Designing a nanobody against a sigma-70 region 4 protein

A phenylalanine sits in the middle of a mostly helical patch on an RNA polymerase sigma-70 region 4 domain-containing protein from Acidobacteriota, our target here. Around it lie more hydrophobic side chains and a rim of polar and charged ones. The binder is a nanobody, numbered sequentially along its chain, as the target is. Every structure below, and every gain, loss or tie, comes from computation rather than measurement.

The target sequence: MTAAPKMQREGRATWPDDRLVAACLKRDQQAWSALIDKYKNLIFSIPMKLGLYDDAADIFQAVCLDLLNDLPRLRESRALPKWLMQTCYHKCLQVRRKAEKQVPLNEENTEAASDSGDSSTLPDDMLVQLEKEQAVRNALSELSPRCEQMVCMLFFENPPRPYEEIAKELGLATGSIGFIRGRCLEKLKQHLENMGF

The starting nanobody: QVQLVESGGGLVQAGGSLRLSCTASGRTSSIFFMAWFRQAPGKEREFLATVFPSDGGTYYMDSVKGRFTISRDKGKNTVYLQMDSLKPEDTAVYYCTAFAFFSGIKKYWGQGTQVTVSS

In silico complex, binder last:
Amino acid sequence: MTAAPKMQREGRATWPDDRLVAACLKRDQQAWSALIDKYKNLIFSIPMKLGLYDDAADIFQAVCLDLLNDLPRLRESRALPKWLMQTCYHKCLQVRRKAEKQVPLNEENTEAASDSGDSSTLPDDMLVQLEKEQAVRNALSELSPRCEQMVCMLFFENPPRPYEEIAKELGLATGSIGFIRGRCLEKLKQHLENMGF
Amino acid sequence: QVQLVESGGGLVQAGGSLRLSCTASGRTSSIFFMAWFRQAPGKEREFLATVFPSDGGTYYMDSVKGRFTISRDKGKNTVYLQMDSLKPEDTAVYYCTAFAFFSGIKKYWGQGTQVTVSS
Repeated sequence: MTAAPKMQREGRATWPDDRLVAACLKRDQQAWSALIDKYKNLIFSIPMKLGLYDDAADIFQAVCLDLLNDLPRLRESRALPKWLMQTCYHKCLQVRRKAEKQVPLNEENTEAASDSGDSSTLPDDMLVQLEKEQAVRNALSELSPRCEQMVCMLFFENPPRPYEEIAKELGLATGSIGFIRGRCLEKLKQHLENMGF
Repeated sequence: QVQLVESGGGLVQAGGSLRLSCTASGRTSSIFFMAWFRQAPGKEREFLATVFPSDGGTYYMDSVKGRFTISRDKGKNTVYLQMDSLKPEDTAVYYCTAFAFFSGIKKYWGQGTQVTVSS
């Protein structure tokens, strides 16, 4: 059974980062759309995780603008996810600082030193978690629609769905779920290993 | 350029439902982000929900999760906000926003639609 969402990922959406970045540098607008699409949840999830709901859209826009302007300086495409995470985190800290200070007649264009936030580096545990989340998104996008759905029902819903519900949803025999799960997880594992995980 | 037009606002009693629509027109093929915000009288504009047009992924502000549902019509550059179990504190002007790629990233806002929830 083939789902339409998987077919929507044709073209540039499946390109590796080095190819996407190279095309973006040549002003390929579809490559820009694909690059943003690939990382949209990585970027948007950070302010959402920090409870910055009202600012998340503006932070997302600002990160996308920085990417557009700074991509020529990013020579190593493998650095792109970490760069996005750090850039987004810095903007989140800036927003949080402004909300805490709330000075109505403030001419304190406070010195850059006060904004430096020496703790502005993304904490290592958050970095690791965000990297894992993005690697899983990339790997899930490579699975068949059936495998992606099954993995989501088993591992990303809480509580996981029982096998009988999964079988019903996917039009499978309940007794086959364990075997199909194993094949889907092996494909997911292969994709994660190809990314260095 | 892109134009956004909201519709579906109005007066509704507490506990009721409304469905808002935001239709994008103009050069819509470059839209990559759409969201709903609202602004109550005397308050700052607040985020409600977003949808990514490419895969339909959604995020919600915690306070509306479970009551509001954002969705997209793939063929018409329209997003919807289904609002259920409405409360008087949901009274506000509701705005649609979109981001699009052109020579940079442009943000667009609609004119807003009034939602009034009476007790």

That central phenylalanine is the target's F44, and the binder's F33, F47, T50, F52 and Y59 gather around it. Each variant is built on, and compared with, the parent sequence, meaning the best design so far.

1. What happens with F102→P and I105→V, both in the binder's CDR3 loop? F102 only grazes the target's Q29, while I105 rests against its C64 and L65. The variant ranks far lower. It has no reliable modelled pose, so there are no new contacts to read. Proline restricts the backbone and may distort the loop, though this pair alone cannot assign blame.

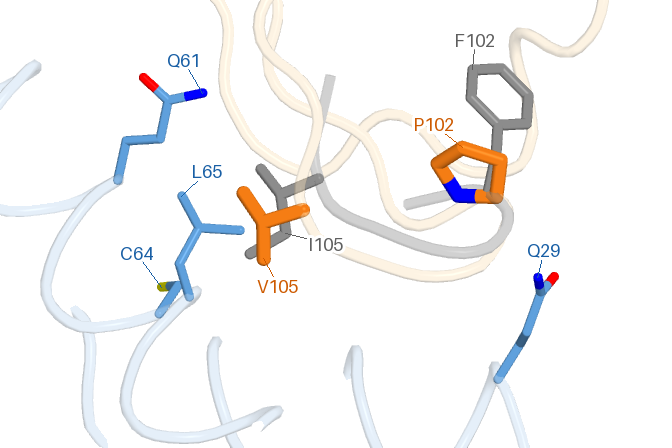
F102→P and I105→V near the target's Q29, Q61, C64 and L65, with old side chains in gray, new ones in orange and target residues in blue. Throughout, dashed lines are the polar contacts of just the one model drawn; some don't hold up in repeat predictions, and the text doesn't count them.

2. How do F99→L and K107→R fare in the same loop? F99 lies against the target's A57, F60 and Q61, and K107 forms a salt bridge with D58 while leaning on Q61. Computed binding drops sharply, and no convincing complex emerges. Arginine preserves the positive charge, so the loss of the broad aromatic ring is the likelier cause.

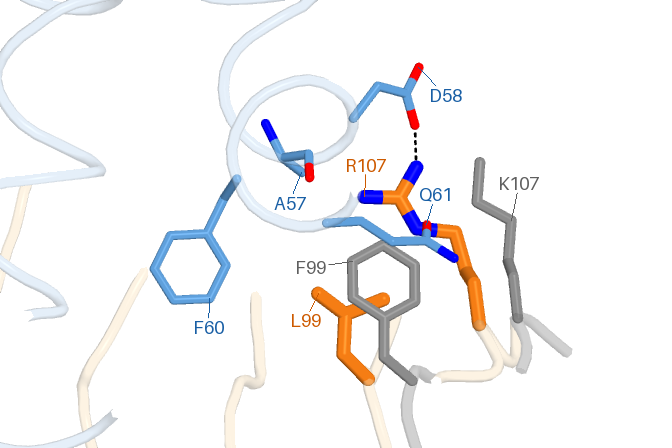
F99→L and K107→R beside the target's A57, D58, F60 and Q61.

3. What about pairing I105→V with K107→R? The isoleucine covers the target's C64 and L65, and the lysine meets D58 and Q61. This variant ranks higher and becomes the parent sequence. V105 gives up C64, packs against Q61 and L65, and makes a backbone hydrogen bond to Q61, while R107 keeps just the D58 salt bridge. The smaller valine may let the backbone settle closer, but the credit belongs to the pair. Their success also points to F102→P and F99→L as the earlier culprits.

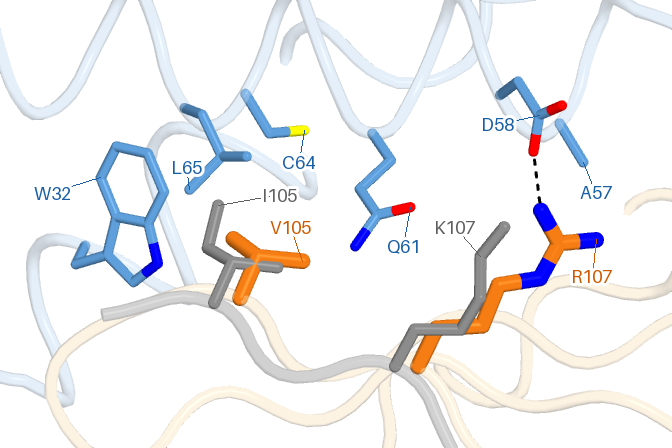
I105→V and K107→R with the target's W32, A57, D58, Q61, C64 and L65.

4. Does CDR3 accept F102→P together with K106→S? Both old residues make only glancing contact, F102 with the target's Q29 and K106 with Q61. The pair is predicted to be very harmful, leaving the binder without a trustworthy pose. Lost contacts hardly explain that, and the shared proline again suggests a problem with loop shape.

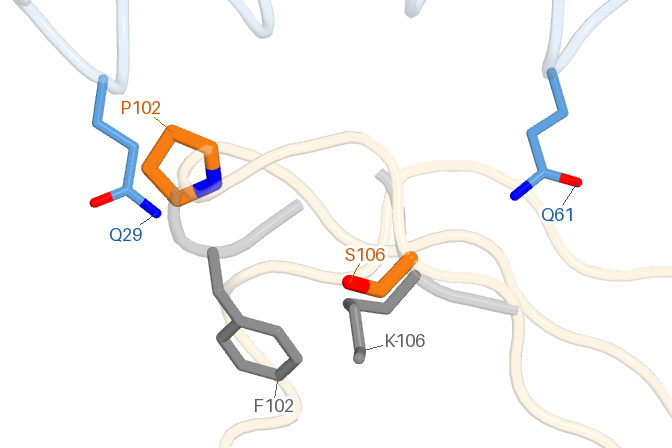
F102→P and K106→S near the target's Q29 and Q61.

5. What comes of F32→Y in CDR1 and F52→L in CDR2? F32 sits on the target's I36 and F60, and F52 spans K40, F44 and F60. Computed binding goes down steeply. No dependable pose is found, but either edit could disturb the hydrophobic center, one by adding a hydroxyl and the other by removing a ring.

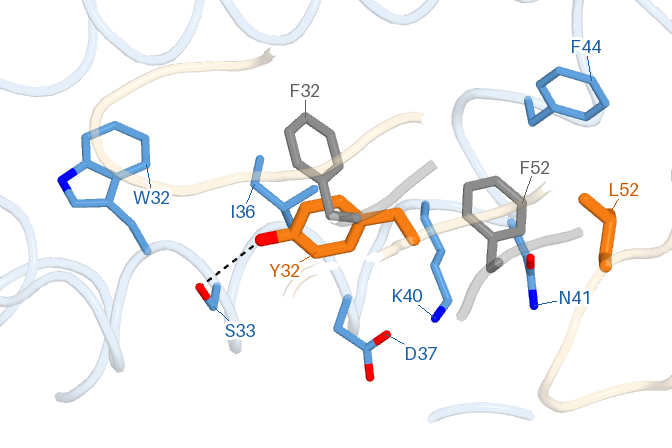
F32→Y and F52→L among the target's W32, S33, I36, D37, K40, N41 and F44.

6. How does CDR2 respond to S54→N and Y59→M? The binder's S54 hydrogen-bonds to the target's D37 and K40, while Y59 bonds to N41 and packs against N41, F44 and M48. The result ranks far below the parent sequence, with its placement on the target uncertain. Methionine has neither tyrosine's ring nor its hydroxyl, and asparagine may be too long for serine's spot.

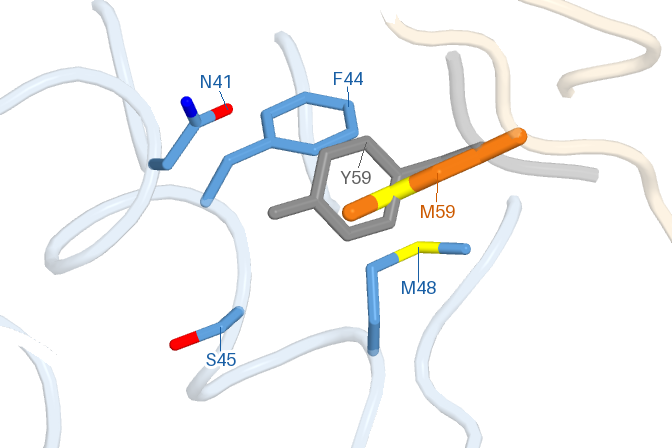
Y59→M next to the target's N41, F44, S45 and M48.

7. What do G57→I in CDR2 and K106→S in CDR3 do? The glycine has no consistent contact with the target, and the lysine just brushes Q61. Computed binding goes up, and both edits pass into the parent sequence. I57 now packs against the target's N41 and F156, S106 makes no lasting contact, and the binder's F101 picks up I36. Added hydrophobic contact where there was no side chain is the natural explanation, though the two edits are not separated.

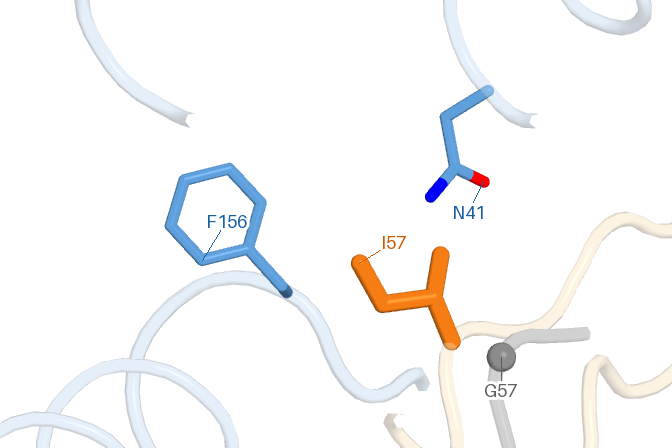
G57→I with the target's N41 and F156.

8. Is there room in CDR3 for F99→L with G104→Y? F99 covers the target's A57, F60 and Q61, whereas G104 scarcely reaches L68. The variant ranks much lower. L99 holds F60 and Q61 but loses A57, Y104 still only skims L68, and the binder's F101 comes off I36. Leucine seems to underfill its space, and the tyrosine adds bulk without useful packing.

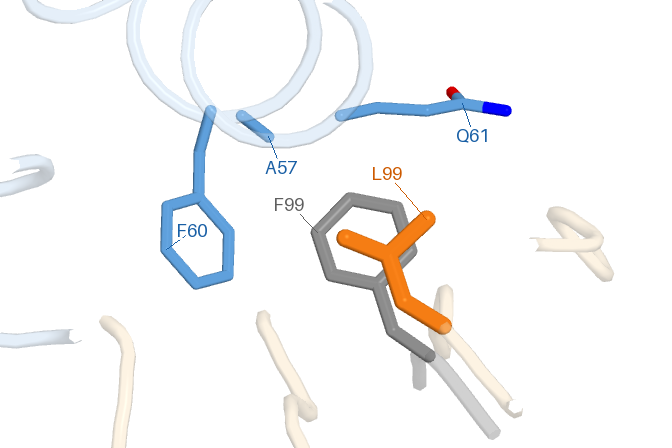
F99→L against the target's A57, F60 and Q61.

9. What if F33→L shrinks a CDR1 side chain while F52→W enlarges one in CDR2? F33 touches the target's F44, A57 and F60, and F52 touches K40, N41, F44 and F60. The combination is predicted to be strongly harmful. W52 retains those partners and adds a hydrogen bond to N41, but L33 keeps only F44. The binder's F47 also leaves F44, and its D55 and Y59 each lose a contact. CDR3 gains contacts with the target's Q29 and C64, which apparently cannot offset a loosened center.

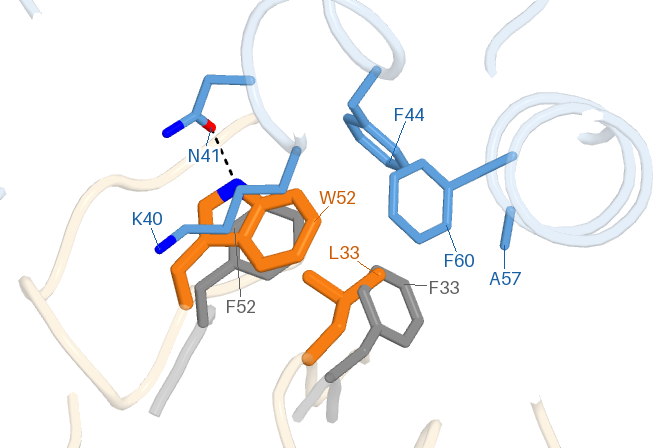
F33→L and F52→W around the target's K40, N41, F44, A57 and F60.

10. How do the CDR2 neighbors S54→H and D55→E perform? S54 hydrogen-bonds to the target's D37 and K40, and D55 has a salt bridge with K40 and a hydrogen bond to N41. Computed binding falls a long way. H54 makes only faint contacts, and E55 keeps N41 but trades K40 for the target's R137. The binder's F52, I57 and Y59 lose their links to F60, F156 and N41 respectively. The longer side chains probably push the loop out of register.

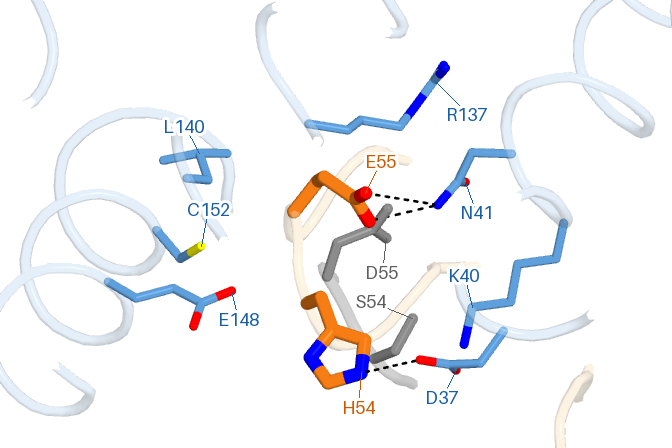
S54→H and D55→E, with the old binder laid onto the new pose, near the target's D37, K40, N41, R137, E148 and C152.

11. Where does F99→L lead when its partner is S30→G in CDR1? S30 has no regular contact, while F99 rests on the target's A57, F60 and Q61. This variant ranks far lower. G30 stays clear of the target, and L99 again misses A57. The binder's F32 and F101 gain contacts, but its framework residue F47 loses the target's M48, Y53 and D54. Leucine at 99 has now fared badly with different partners, which suggests the ring matters.

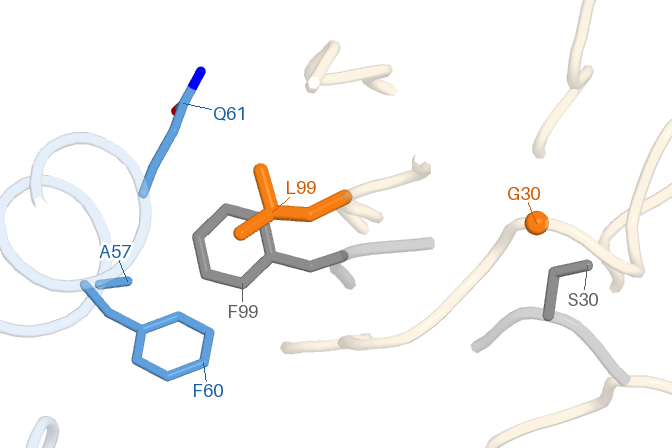
F99→L, from the variant that also carries S30→G, with the target's A57, F60 and Q61.

12. What is the effect of F33→P in CDR1 with T58→P in CDR2? F33 packs against the target's F44, A57 and F60, and T58 hydrogen-bonds to the backbone of N158. Computed binding goes far down, and no clear binding arrangement remains. The prolines remove a central ring and a hydroxyl, and either could also bend its loop.

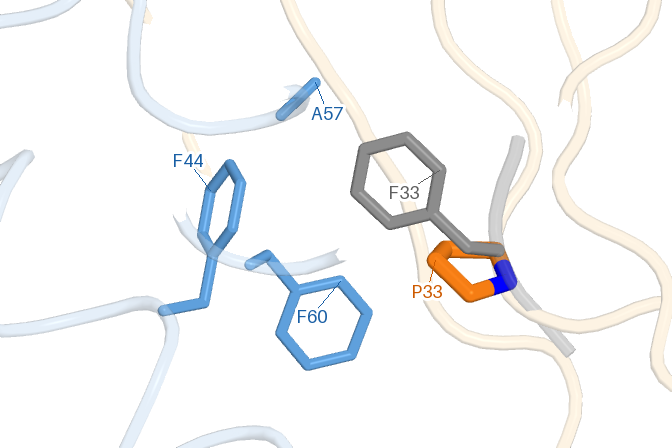
F33→P laid onto the earlier design's pose, by the target's F44, A57 and F60.

13. How does the binder take F52→E alongside S103→Y in CDR3? F52 lies across the target's K40, N41, F44 and F60, while S103 is barely within reach of Q29. The edits are predicted to do great harm, and the pose cannot be trusted. Glutamate might seem a match for K40, but it would put a charge against the target's phenylalanines, probably at a high cost.

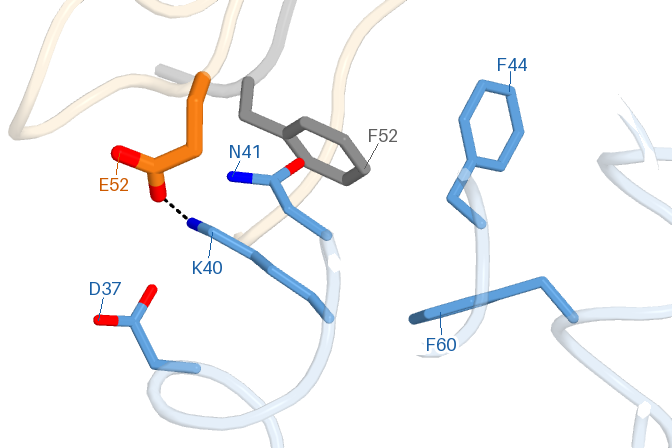
F52→E facing the target's D37, K40, N41, F44 and F60.

14. What does a hydroxyl on each of two rings do, as in F52→Y and F101→Y? F52 meets the target's K40, N41, F44 and F60, and F101 in CDR3 nestles among W32, I36 and L68. The variant lands far lower in the ranking, without a well-defined pose. A buried hydroxyl needs both space and a hydrogen-bond partner, and at least one of these sites may not provide them.

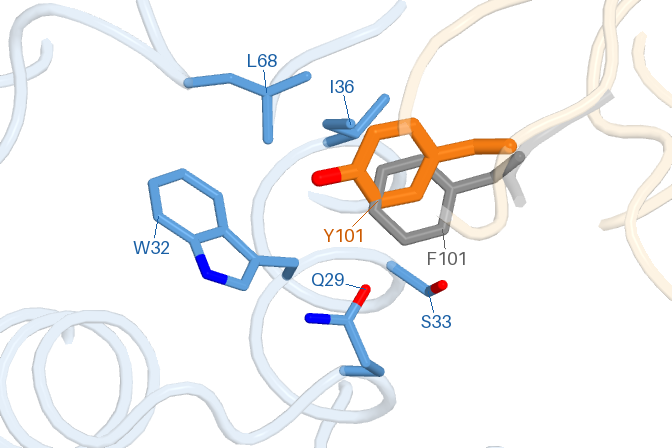
F101→Y laid onto the earlier design's pose, among the target's Q29, W32, S33, I36 and L68.

15. What follows from D55→E with S103→Y? D55 engages the target's K40 and N41, and S103 only brushes Q29. Computed binding declines heavily. Y103 now packs on Q29 and V105 reaches C64, but E55 loses both partners and merely grazes E148 and C152. The binder's F52, S54 and Y59 also lose their links to F60, D37 and N41 respectively. As before, glutamate appears too long for this polar network despite having the same charge.

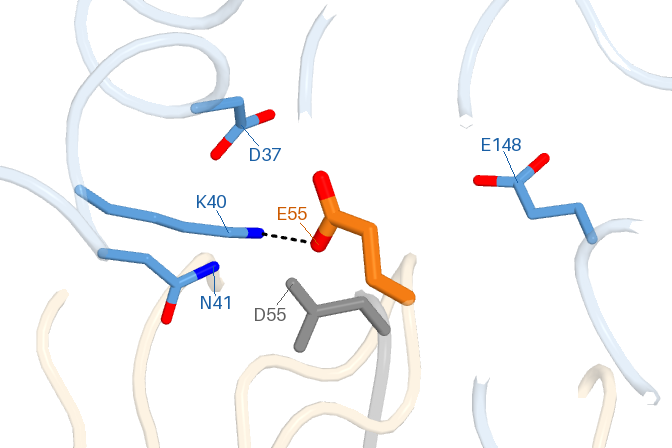
D55→E near the target's D37, K40, N41 and E148.

16. How do F32→Y and S106→T compare with the parent sequence? F32 contacts the target's I36 and F60, and S106 has no stable partner. They rank much lower. Y32 keeps I36 and gains packing and a hydrogen bond with the target's S33, but leaves F60, while T106 just skims Q61. CDR3 adds contacts with Q29 and C64, and the binder's M61 loses Y53. The hydroxyl may draw the ring away from a more valuable hydrophobic contact.

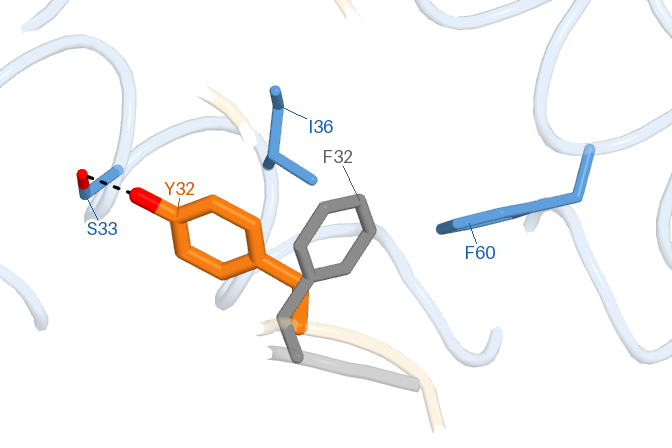
F32→Y with the target's S33, I36 and F60.

17. What happens when Y59→F and S103→A each remove a hydroxyl? Y59 hydrogen-bonds to the target's N41 and packs against F44, S45 and M48, while S103 hardly touches Q29. The change is predicted to be very harmful. F59 keeps the packing but cannot make the hydrogen bond, and A103 remains peripheral. The binder's I57 also loses F156, and its D62 loses packing on Y53. The bond to N41 may help position CDR2, although an effect of the alanine cannot be excluded.

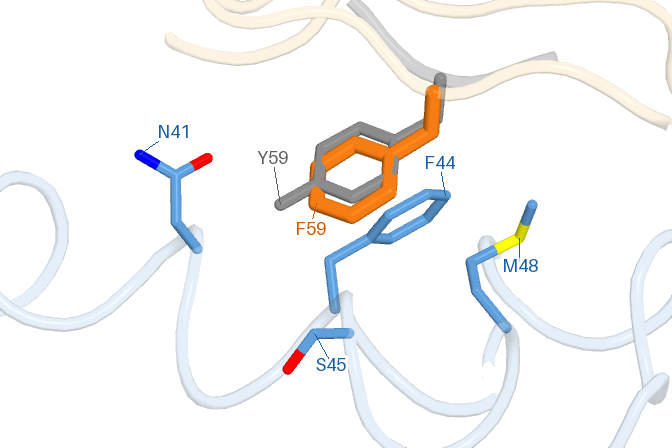
Y59→F beside the target's N41, F44, S45 and M48.

18. What do F52→S and T58→W make of CDR2? F52 covers the target's K40, N41, F44 and F60, and T58 bonds to the N158 backbone. Computed binding goes down by a wide margin, with no credible pose to inspect. Serine would likely leave a hollow at the center, and tryptophan may crowd the target's loop.

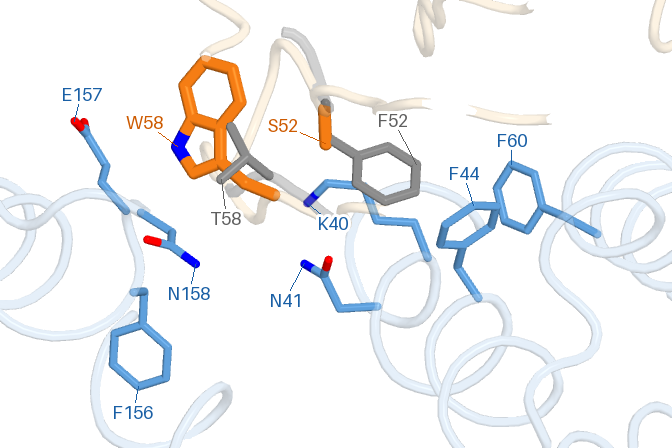
F52→S and T58→W laid onto the earlier design's pose, with the target's K40, N41, F44, F60, F156, E157 and N158.

The best design is variant 7, which carries G57→I, I105→V, K106→S and K107→R. It ranks far above the starting nanobody, and its interface is predicted with confidence.

Its sequence: QVQLVESGGGLVQAGGSLRLSCTASGRTSSIFFMAWFRQAPGKEREFLATVFPSDGITYYMDSVKGRFTISRDKGKNTVYLQMDSLKPEDTAVYYCTAFAFFSGVSRYWGQGTQVTVSS

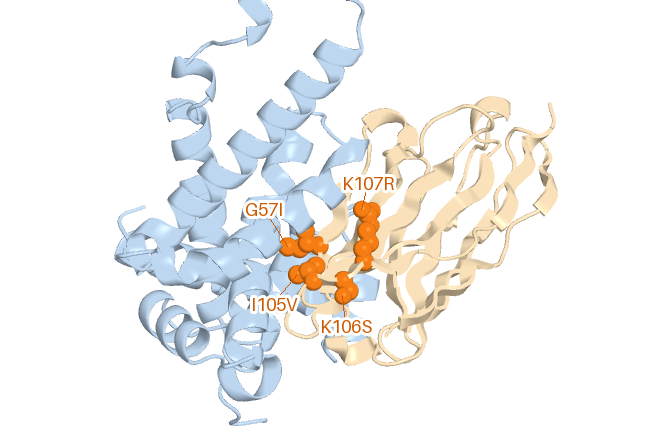
The whole final complex, with the target in pale blue, the binder in pale orange and the side chains that differ from the start as orange spheres.

So what does this target want? Since the edits came in pairs, preferences at single positions are inferences. The predictions favor an aromatic core, with phenylalanines at binder positions 32, 33, 52 and 99 covering the target's I36, F44, A57 and F60. The binder's F101 extends this surface to W32 and L68, and its F47, never edited, reaches M48 and Y53.

At the rim, the predictions favor short polar side chains, with the binder's S54 and D55 meeting the target's D37, K40 and N41. Position 59 seems to need tyrosine's hydroxyl for N41 as well as its ring, and T58 supplies a bond to the N158 backbone. The modelled gains come at the edges, with isoleucine at 57 reaching the target's F156, valine at 105 beside Q61, and arginine at 107 keeping a positive charge against D58.

The predictions argue against shrinking, enlarging or adding polarity to the core rings, lengthening positions 54 and 55, and putting proline at the loop positions tried. Even a new hydrogen bond or salt bridge looks like a poor trade when it costs packing on the target's F44 or F60.